# Designing a nanobody against a WGR domain

The chemical problem at this site is that exposed nonpolar side chains lie among charged ones, on a surface built from strands, a helix and loops. A binder has to cover the greasy parts without stranding the charges away from water. The target is a WGR domain-containing protein from Streptosporangiaceae, possibly just one domain of it, and the binder is a nanobody.

Target sequence: MVRAIGWELHYRDASANSNKVYRVIVTHRLLITNYAKYGALGQFQFQALPSLAQVRDRAVRITTEKERKGYRASRPVTEFEIALDDYSEVCDGDQGVQRHVRQRILDNLLAAAPELTHD

Starting nanobody: EVQLVESGGGLVQAGGSLRLSCAASGSTVSTNFMGWYRQAPGKQRVVVASITPGGSPGYSNSVKGRFTISRDNAKNTVYLQMNSLKPEDTAVYYCWLYDELFRRYWGQGTQVTVSS

Computed backbone of the complex, before any changes:
Amino acid sequence: MVRAIGWELHYRDASANSNKVYRVIVTHRLLITNYAKYGALGQFQFQALPSLAQVRDRAVRITTEKERKGYRASRPVTEFEIALDDYSEVCDGDQGVQRHVRQRILDNLLAAAPELTHD
Amino acid sequence: EVQLVESGGGLVQAGGSLRLSCAASGSTVSTNFMGWYRQAPGKQRVVVASITPGGSPGYSNSVKGRFTISRDNAKNTVYLQMNSLKPEDTAVYYCWLYDELFRRYWGQGTQVTVSS
């Protein structure tokens, strides 16, 4: 198992028929982002960077930018684990990762982090 | 080294209010993910509120509308304003922080006891 840290932001605008989530996951030197309609698997991006500090910096920048656009935290920042075989498929930042690997990574984050409500 | 010191707990009657404080040193509250856990006797520690580096608050359903997380960047302090307190809010409350390398820190906690 490989340690990962993840969080989720939610954007809801009923007048624009918009209900979507943005997820950020950091593990080692890999940044994983996921953009989806609420309840869907959505799209993933895997980005290998030279250091954990650079991954964290980009993760915070992305989070801040989404917040400026009206996204709000919907799950807390949480530690979880990714299976070693799944991490091996994604650790180089290749985008051709199979759907079931993406689904397992997401499932592990959501199982570890209770849903929050914002004010 | 990062240190978090919680204060402001105590005994209060149901319907009352308390304000918890979390003073941080060795790390900056405005650049880090922070929040509050609570742990009731014999139960698991659960998250009640979080705040992102950009200042976005989040609350568990059990406290929404009653609790407010905030921060004062000049004092390097995070607060939890707790209103309309109920006996089920009785717990030890812990502040937590993730630093620039995603190391997690929490303090010793502060006891909140809500009497009926």
């Amino acid at each position: 198992m490989v340690r990962a840290i993840g969080w989720e932001l939610h954007y809801r605008d009923a007048s624009a028929n918009s209900n979507k989530v943005y997820r950020v996951i950091v593990t080692h030197r890999l940044l994983i982002t996921n953009y989806a309609k609420y309840g869907a698997l959505g799209q993933f991006q895997f980005q290998a960077l030279p250091s954990l500090a650079q991954v964290r910096d980009r993760a915070v920048r992305i989070t801040t930018e989404k917040e400026r656009k009206g996204y709000r935290a919907s799950r807390p920042v949480t530690e979880f684990e990714i299976a070693l075989d799944d991490y091996s498929e994604v650790c180089d930042g290749d985008q051709g990762v199979q759907r079931h690997v993406r689904q397992r990574i997401l499932d592990n984050l959501l199982a570890a982090a209770p849903e929050l409500t914002h004010d | 080294e990062v240190q978090l010191v919680e204060s402001g707990g105590g005994l209060v009657q149901a319907g009352g209010s308390l304000r918890l404080s979390c003073a941080a040193s060795g790390s900056t509250v405005s650049t880090n993910f922070m929040g509050w856990y609570r742990q009731a006797p014999g139960k698991q520690r659960v998250v009640v509120a979080s705040i992102t580096p950009g200042g976005s608050p989040g609350y568990s359903n059990s406290v929404k509308g009653r609790f407010t997380i905030s921060r004062d960047n000049a004092k390097n302090t995070v607060y939890l304003q707790m209103n309309s307190l109920k006996p089920e809010d009785t717990a030890v409350y812990y502040c937590w922080l993730y630093d620039e390398l995603f190391r997690r820190y929490w303090g010793q906690g502060t006891q909140v006891t809500v009497s009926s």

All structures and binding outcomes here come from computational prediction, and none has been measured. Residues are numbered sequentially along each chain, not by an antibody scheme. Each step edits the best design so far, called the reference, and is compared with it. Edits are always in the binder, and the target's residues are marked as such.

## CDR2 and the neighbouring nonpolar patch

Step 1 combines S50T and T52Y in CDR2. S50 rests on target P76, and T52 hydrogen-bonds to target E67. The pair is predicted to be beneficial and becomes the reference. T50 stays on the proline, while Y52 lies against target W7, L9, E67 and A73 and hydrogen-bonds to the backbone of target E8 and R75. The backbone of binder G54 and G55 now bonds to target E67. A ring with a polar tip plausibly suits this mixed surface, though neither edit is tested alone.

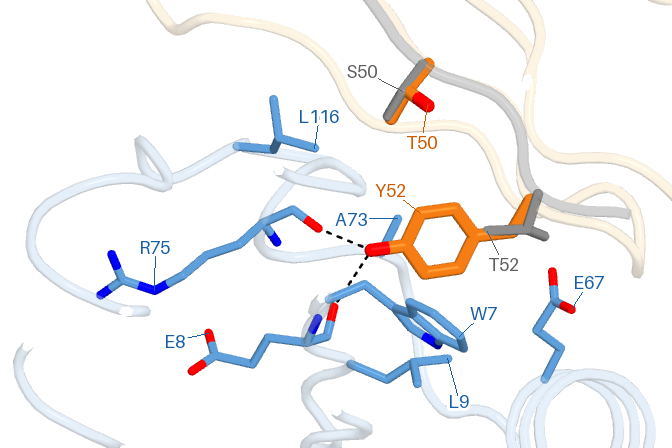
T52Y and S50T near target W7, E8, L9, E67, A73 and R75, with old side chains gray, new ones orange and target residues blue. These views use one predicted model apiece and draw its polar contacts as dashes; a bond that most other predictions lack is treated as absent in the text.

Step 2 makes F33L in CDR1 together with G54D. F33 covers target W7 and V77, and G54 offers its backbone to target E67. The result is predicted to be strongly deleterious, and the model cannot place the binder reliably. An aspartate beside a glutamate may be repelled, or the smaller leucine may cover the patch poorly.

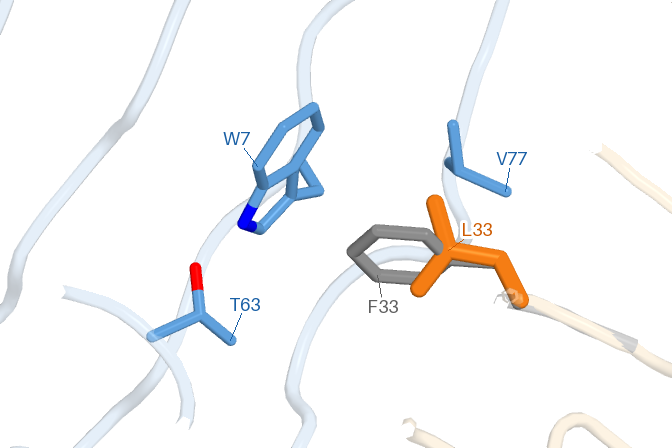
F33L near target W7, T63 and V77, with the variant laid onto the earlier pose.

Step 3 pairs G54Y, at the same glycine, with F102Y in CDR3. F102 touches target I5, W7, V26, L52 and R56, and its backbone bonds to target R3. Together they are predicted to be deleterious. Y102 keeps all but the leucine contact. Y54 reaches target V60, but positions 54 and 55 both lose their bonds to target E67, suggesting that this turn handles bulk badly.

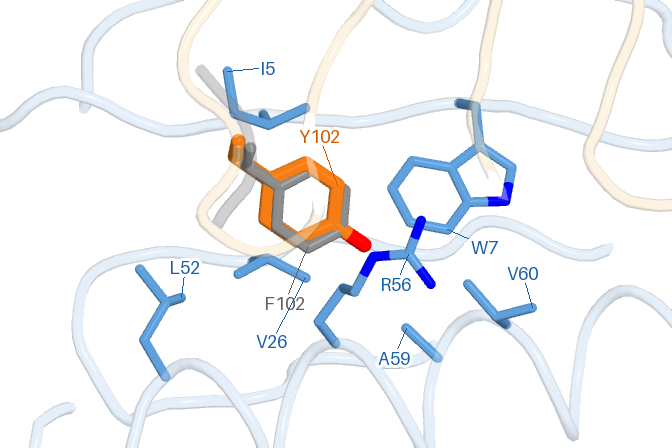
F102Y among target I5, W7, V26, L52, R56, A59 and V60.

Step 4 is Y59F, where the binder pairs backbone to backbone with target T117. Removing the hydroxyl is predicted to be neutral, so the reference stands. The pairing survives, with a further backbone bond to that threonine, and the hydroxyl seems to contribute little.

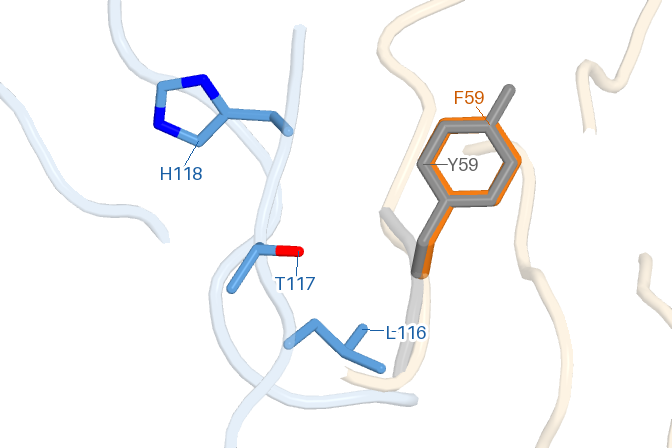
Y59F beside target L116, T117 and H118.

Step 5, S56F, replaces a serine that bonds to target E67 through both side chain and backbone. This edit is predicted to be deleterious. The ring leans on target E67 and R72, but the serine's bonds disappear, as does that of binder G55. Nonpolar contact is probably a poor trade for hydrogen bonds to a carboxylate.

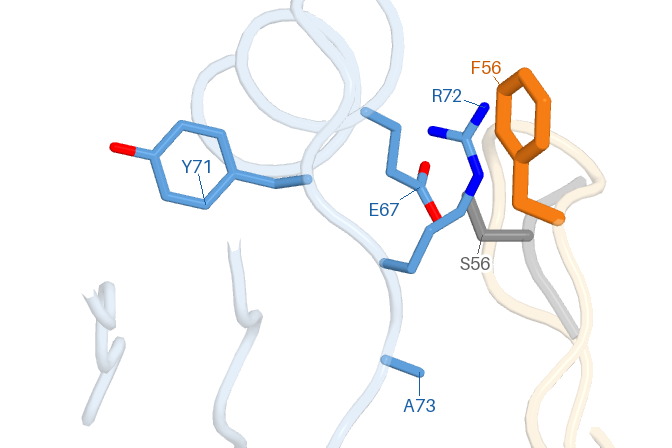
S56F beside target E67, Y71, R72 and A73.

## CDR1, CDR3 and the target's tail

Step 6 joins F33N to E100K. F33 sits on target W7 and V77, while E100 only grazes target R56. The combination is predicted to be deleterious. N33 keeps the valine but leaves the tryptophan, and K100 lies against the arginine. Lost nonpolar cover and adjacent positive charges are both possible causes.

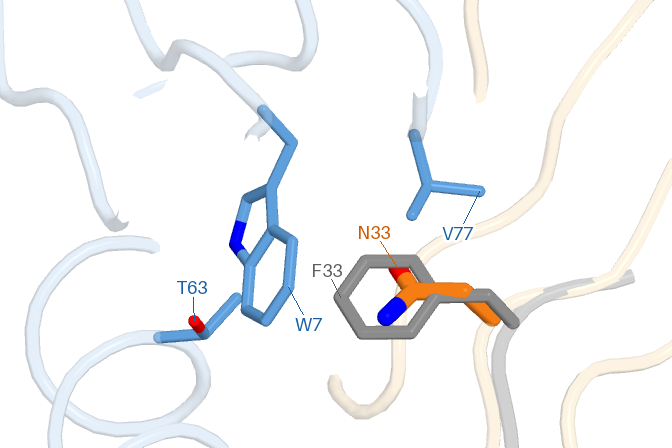
F33N near target W7, T63 and V77.

Step 7 tries F102L, removing the ring that touches target I5, W7, V26, L52 and R56. The exchange is predicted to be neutral and is not kept. Leucine gives up target W7 and L52 but holds the rest, so an aromatic ring appears unnecessary here.

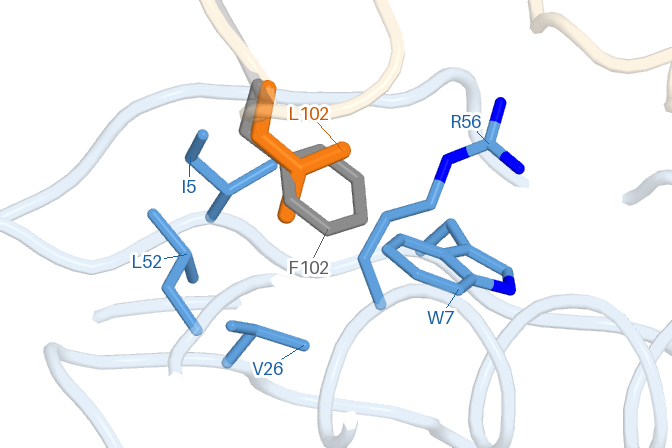
F102L among target I5, W7, V26, L52 and R56.

Step 8 makes Y59K at the backbone pairing with target T117. Lysine is predicted to be beneficial, and this design becomes the reference. The pairing remains, and K59 also rests against the threonine and forms a salt bridge with target D119, to which the backbone of binder G65 now bonds. Since phenylalanine made no real difference, the likely gain is a flexible positive side chain meeting the acidic tail.

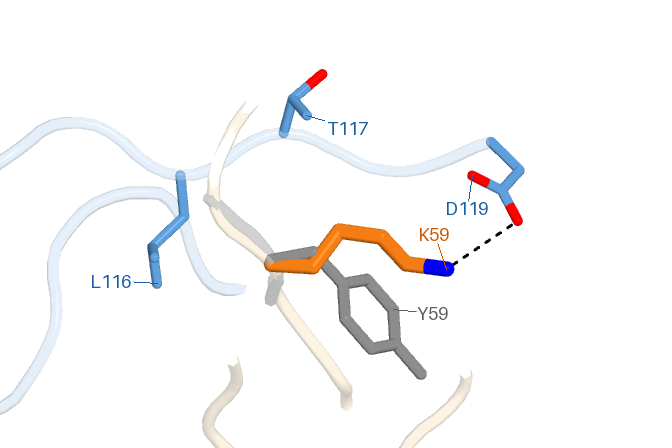
Y59K beside target L116, T117 and D119.

## The loops along the helix and strands

Step 9 combines Y52I and E100R. Y52 spans target W7, L9, T63, E67 and A73 and bonds to the strand backbone, while E100 touches target R56. The pair is predicted to be deleterious. I52 retains only target E67 and A73, without the hydrogen bonds, and R100 brings its charge close to the arginine. Either change could be responsible.

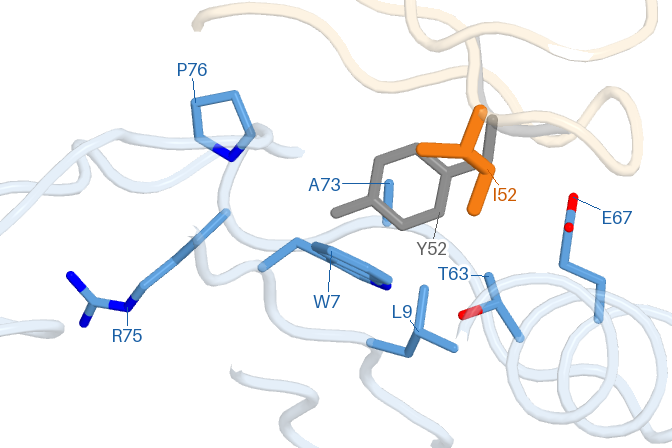
Y52I among target W7, L9, T63, E67, A73, R75 and P76.

Step 10 makes F33Q and P53S, replacing the ring on target W7 and V77 and the proline on target V60. These edits are predicted to be strongly deleterious. Q33 still reaches both partners, but S53 merely brushes the helix, and binder Y98 loses its bond to target E79. Polar groups may cover this surface poorly, and losing proline may loosen the turn.

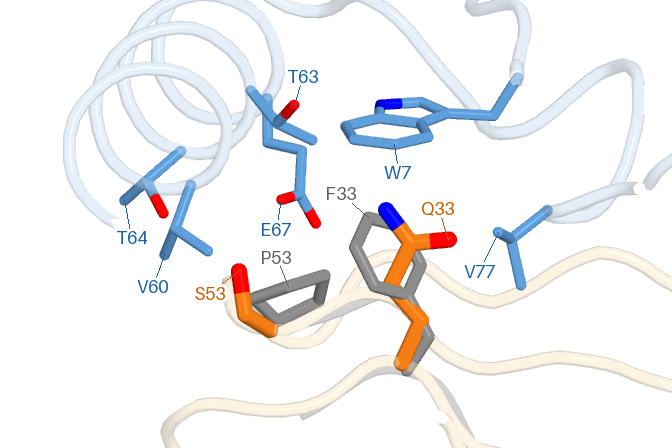
F33Q and P53S near target W7, V60, T63, T64, E67 and V77.

Step 11 is Y98L in CDR3. The tyrosine contacts target I5 and V77 and hydrogen-bonds to target E79. Its replacement is predicted to be neutral, leaving the reference unchanged. Leucine touches only the valine, so the other interactions seem dispensable.

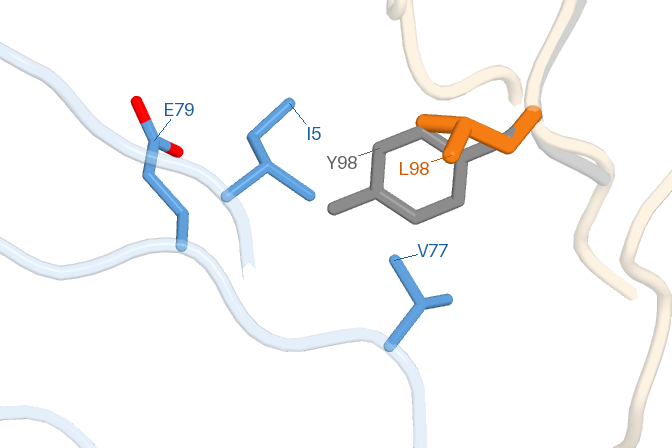
Y98L near target I5, V77 and E79.

Step 12 pairs N32H with G55R. N32 hydrogen-bonds to target R56, and the G55 backbone to target E67. The outcome is predicted to be strongly deleterious. H32 hardly reaches the arginine, and R55 finds no stable partner despite the nearby glutamate. The binder shifts, and its Y52 and G54 lose their hydrogen bonds. A distorted glycine turn is one plausible cause, though the histidine may contribute.

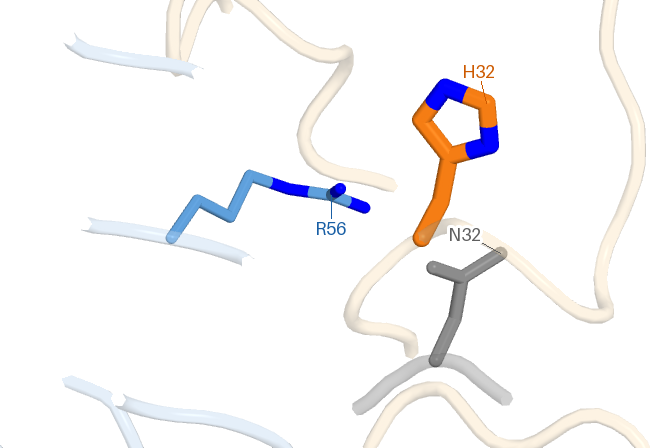
N32H beside target R56.

## CDR3 near target R56

Step 13 combines F33L and F102K, removing the ring on target W7 and V77 and the ring that extends from target I5 to R56. This pair is predicted to be strongly deleterious. L33 keeps both partners, while K102 touches only target L52. Binder N32 loses its bond to target R56, and binder S56 its side-chain bond to target E67. F33L also featured in step 2, which casts suspicion on it without isolating it.

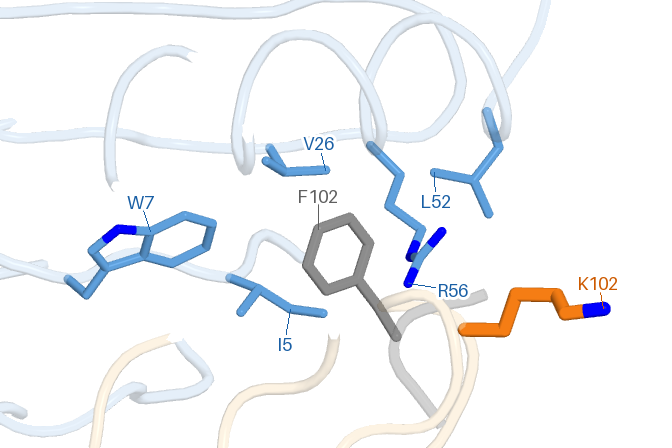
F102K among target I5, W7, V26, L52 and R56.

Step 14 makes F102R alone, again replacing the ring that touches target I5, W7, V26, L52 and R56. The edit is predicted to be beneficial and enters the reference. R102 contacts only target R56, a like charge, and binder T31 and N32 lose their bonds to that residue. Meanwhile binder L101 gains contact with target W7, R56 and V60. Arginines can stack, and the leucine may take over the nonpolar cover, but the contacts do not clearly explain the gain.

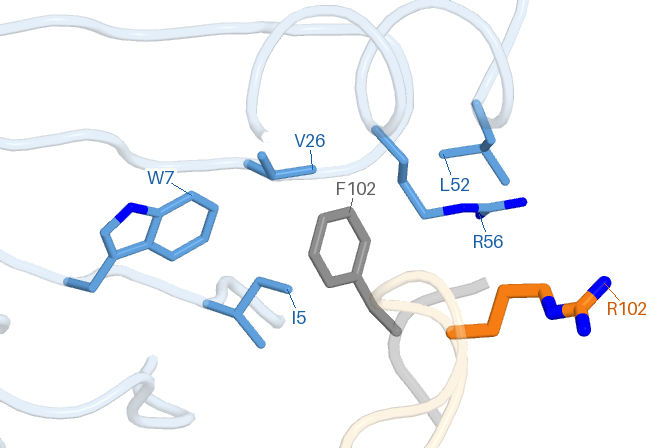
F102R among target I5, W7, V26, L52 and R56.

## The CDR2 turn and target E67

Step 15 makes Y52T and Y98I. Y52 fills the space between target W7 and E67 and bonds to the strand backbone, while Y98 contacts target I5, V77 and E79. Losing both rings is predicted to be neutral, and the reference stays. T52 bonds to target E67, I98 keeps target V77, and binder E100 gains a salt bridge with target R56. The backbone bonds from binder positions 54 to 56 are lost. The new polar contacts may compensate, so Y52 cannot be called essential.

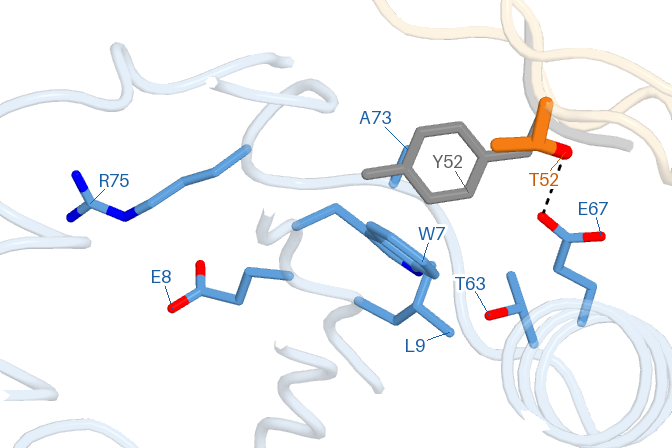
Y52T among target W7, E8, L9, T63, E67, A73 and R75.

Step 16, P53E, replaces the proline resting on target V60. This single edit is predicted to be strongly deleterious, and no reliable binding arrangement emerges. Glutamate probably brings an unwelcome charge near target V60 and E67 while removing the proline's rigidity.

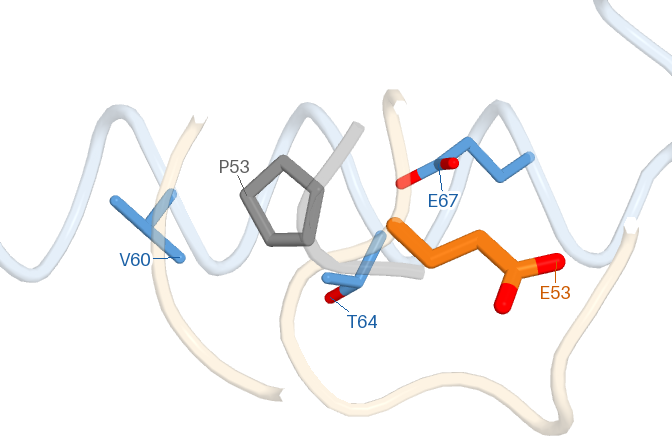
P53E near target V60, T64 and E67, with the variant laid onto the earlier pose.

Step 17 is S56I, at the serine that hydrogen-bonds to target E67. Isoleucine here is predicted to be strongly deleterious. The binder moves, I56 only skims target T64 and R68, and binder Y52 loses its hold on target E8 and L9. As with phenylalanine, the likely problem is bulk with no hydroxyl to offer the carboxylate.

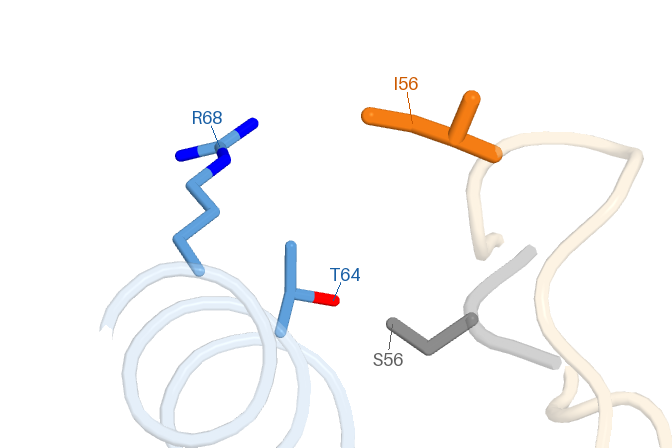
S56I near target T64 and R68, with the old binder laid onto the new pose.

## What the target asks of a binder

The best design is the reference from step 14, carrying S50T, T52Y, Y59K and F102R. It is predicted to be a large improvement on the start, and its interface is modelled with confidence.

Final nanobody: EVQLVESGGGLVQAGGSLRLSCAASGSTVSTNFMGWYRQAPGKQRVVVATIYPGGSPGKSNSVKGRFTISRDNAKNTVYLQMNSLKPEDTAVYYCWLYDELRRRYWGQGTQVTVSS

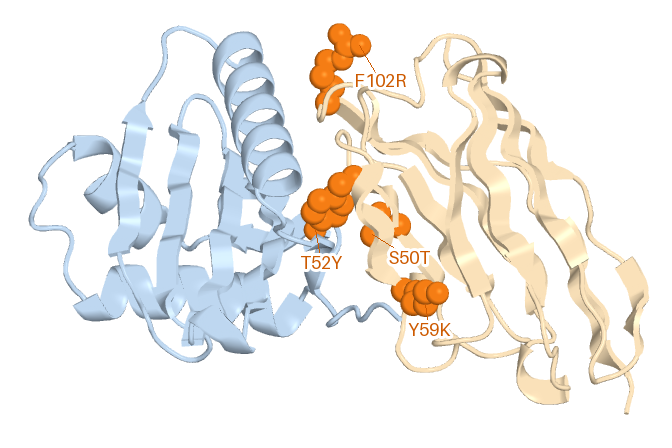
The final complex, with the target pale blue, the binder pale orange and side chains that differ from the start as orange spheres.

The predictions favor a compact CDR2 turn around target E67: proline at binder position 53 against target V60, glycines at 54 and 55, and a small hydrogen-bonding serine at 56. Tyrosine at 52, introduced with threonine at 50, links helix and strands, although threonine at 52 is tolerated in one combination. Lysine at 59 complements target D119.

They also favor nonpolar cover for target W7 and V77, supplied by binder F33 and, on the tryptophan, L101. Every design lacking F33 fares worse, though each carries a second edit. Position 98 accepts aliphatic side chains, and 102 tolerates leucine but does best with arginine, for uncertain reasons.

The changes to avoid are acid at 53 and nonpolar bulk at 56. On the weaker evidence of paired edits, the predictions also argue against replacing either glycine or putting a positive charge at 100, beside target R56.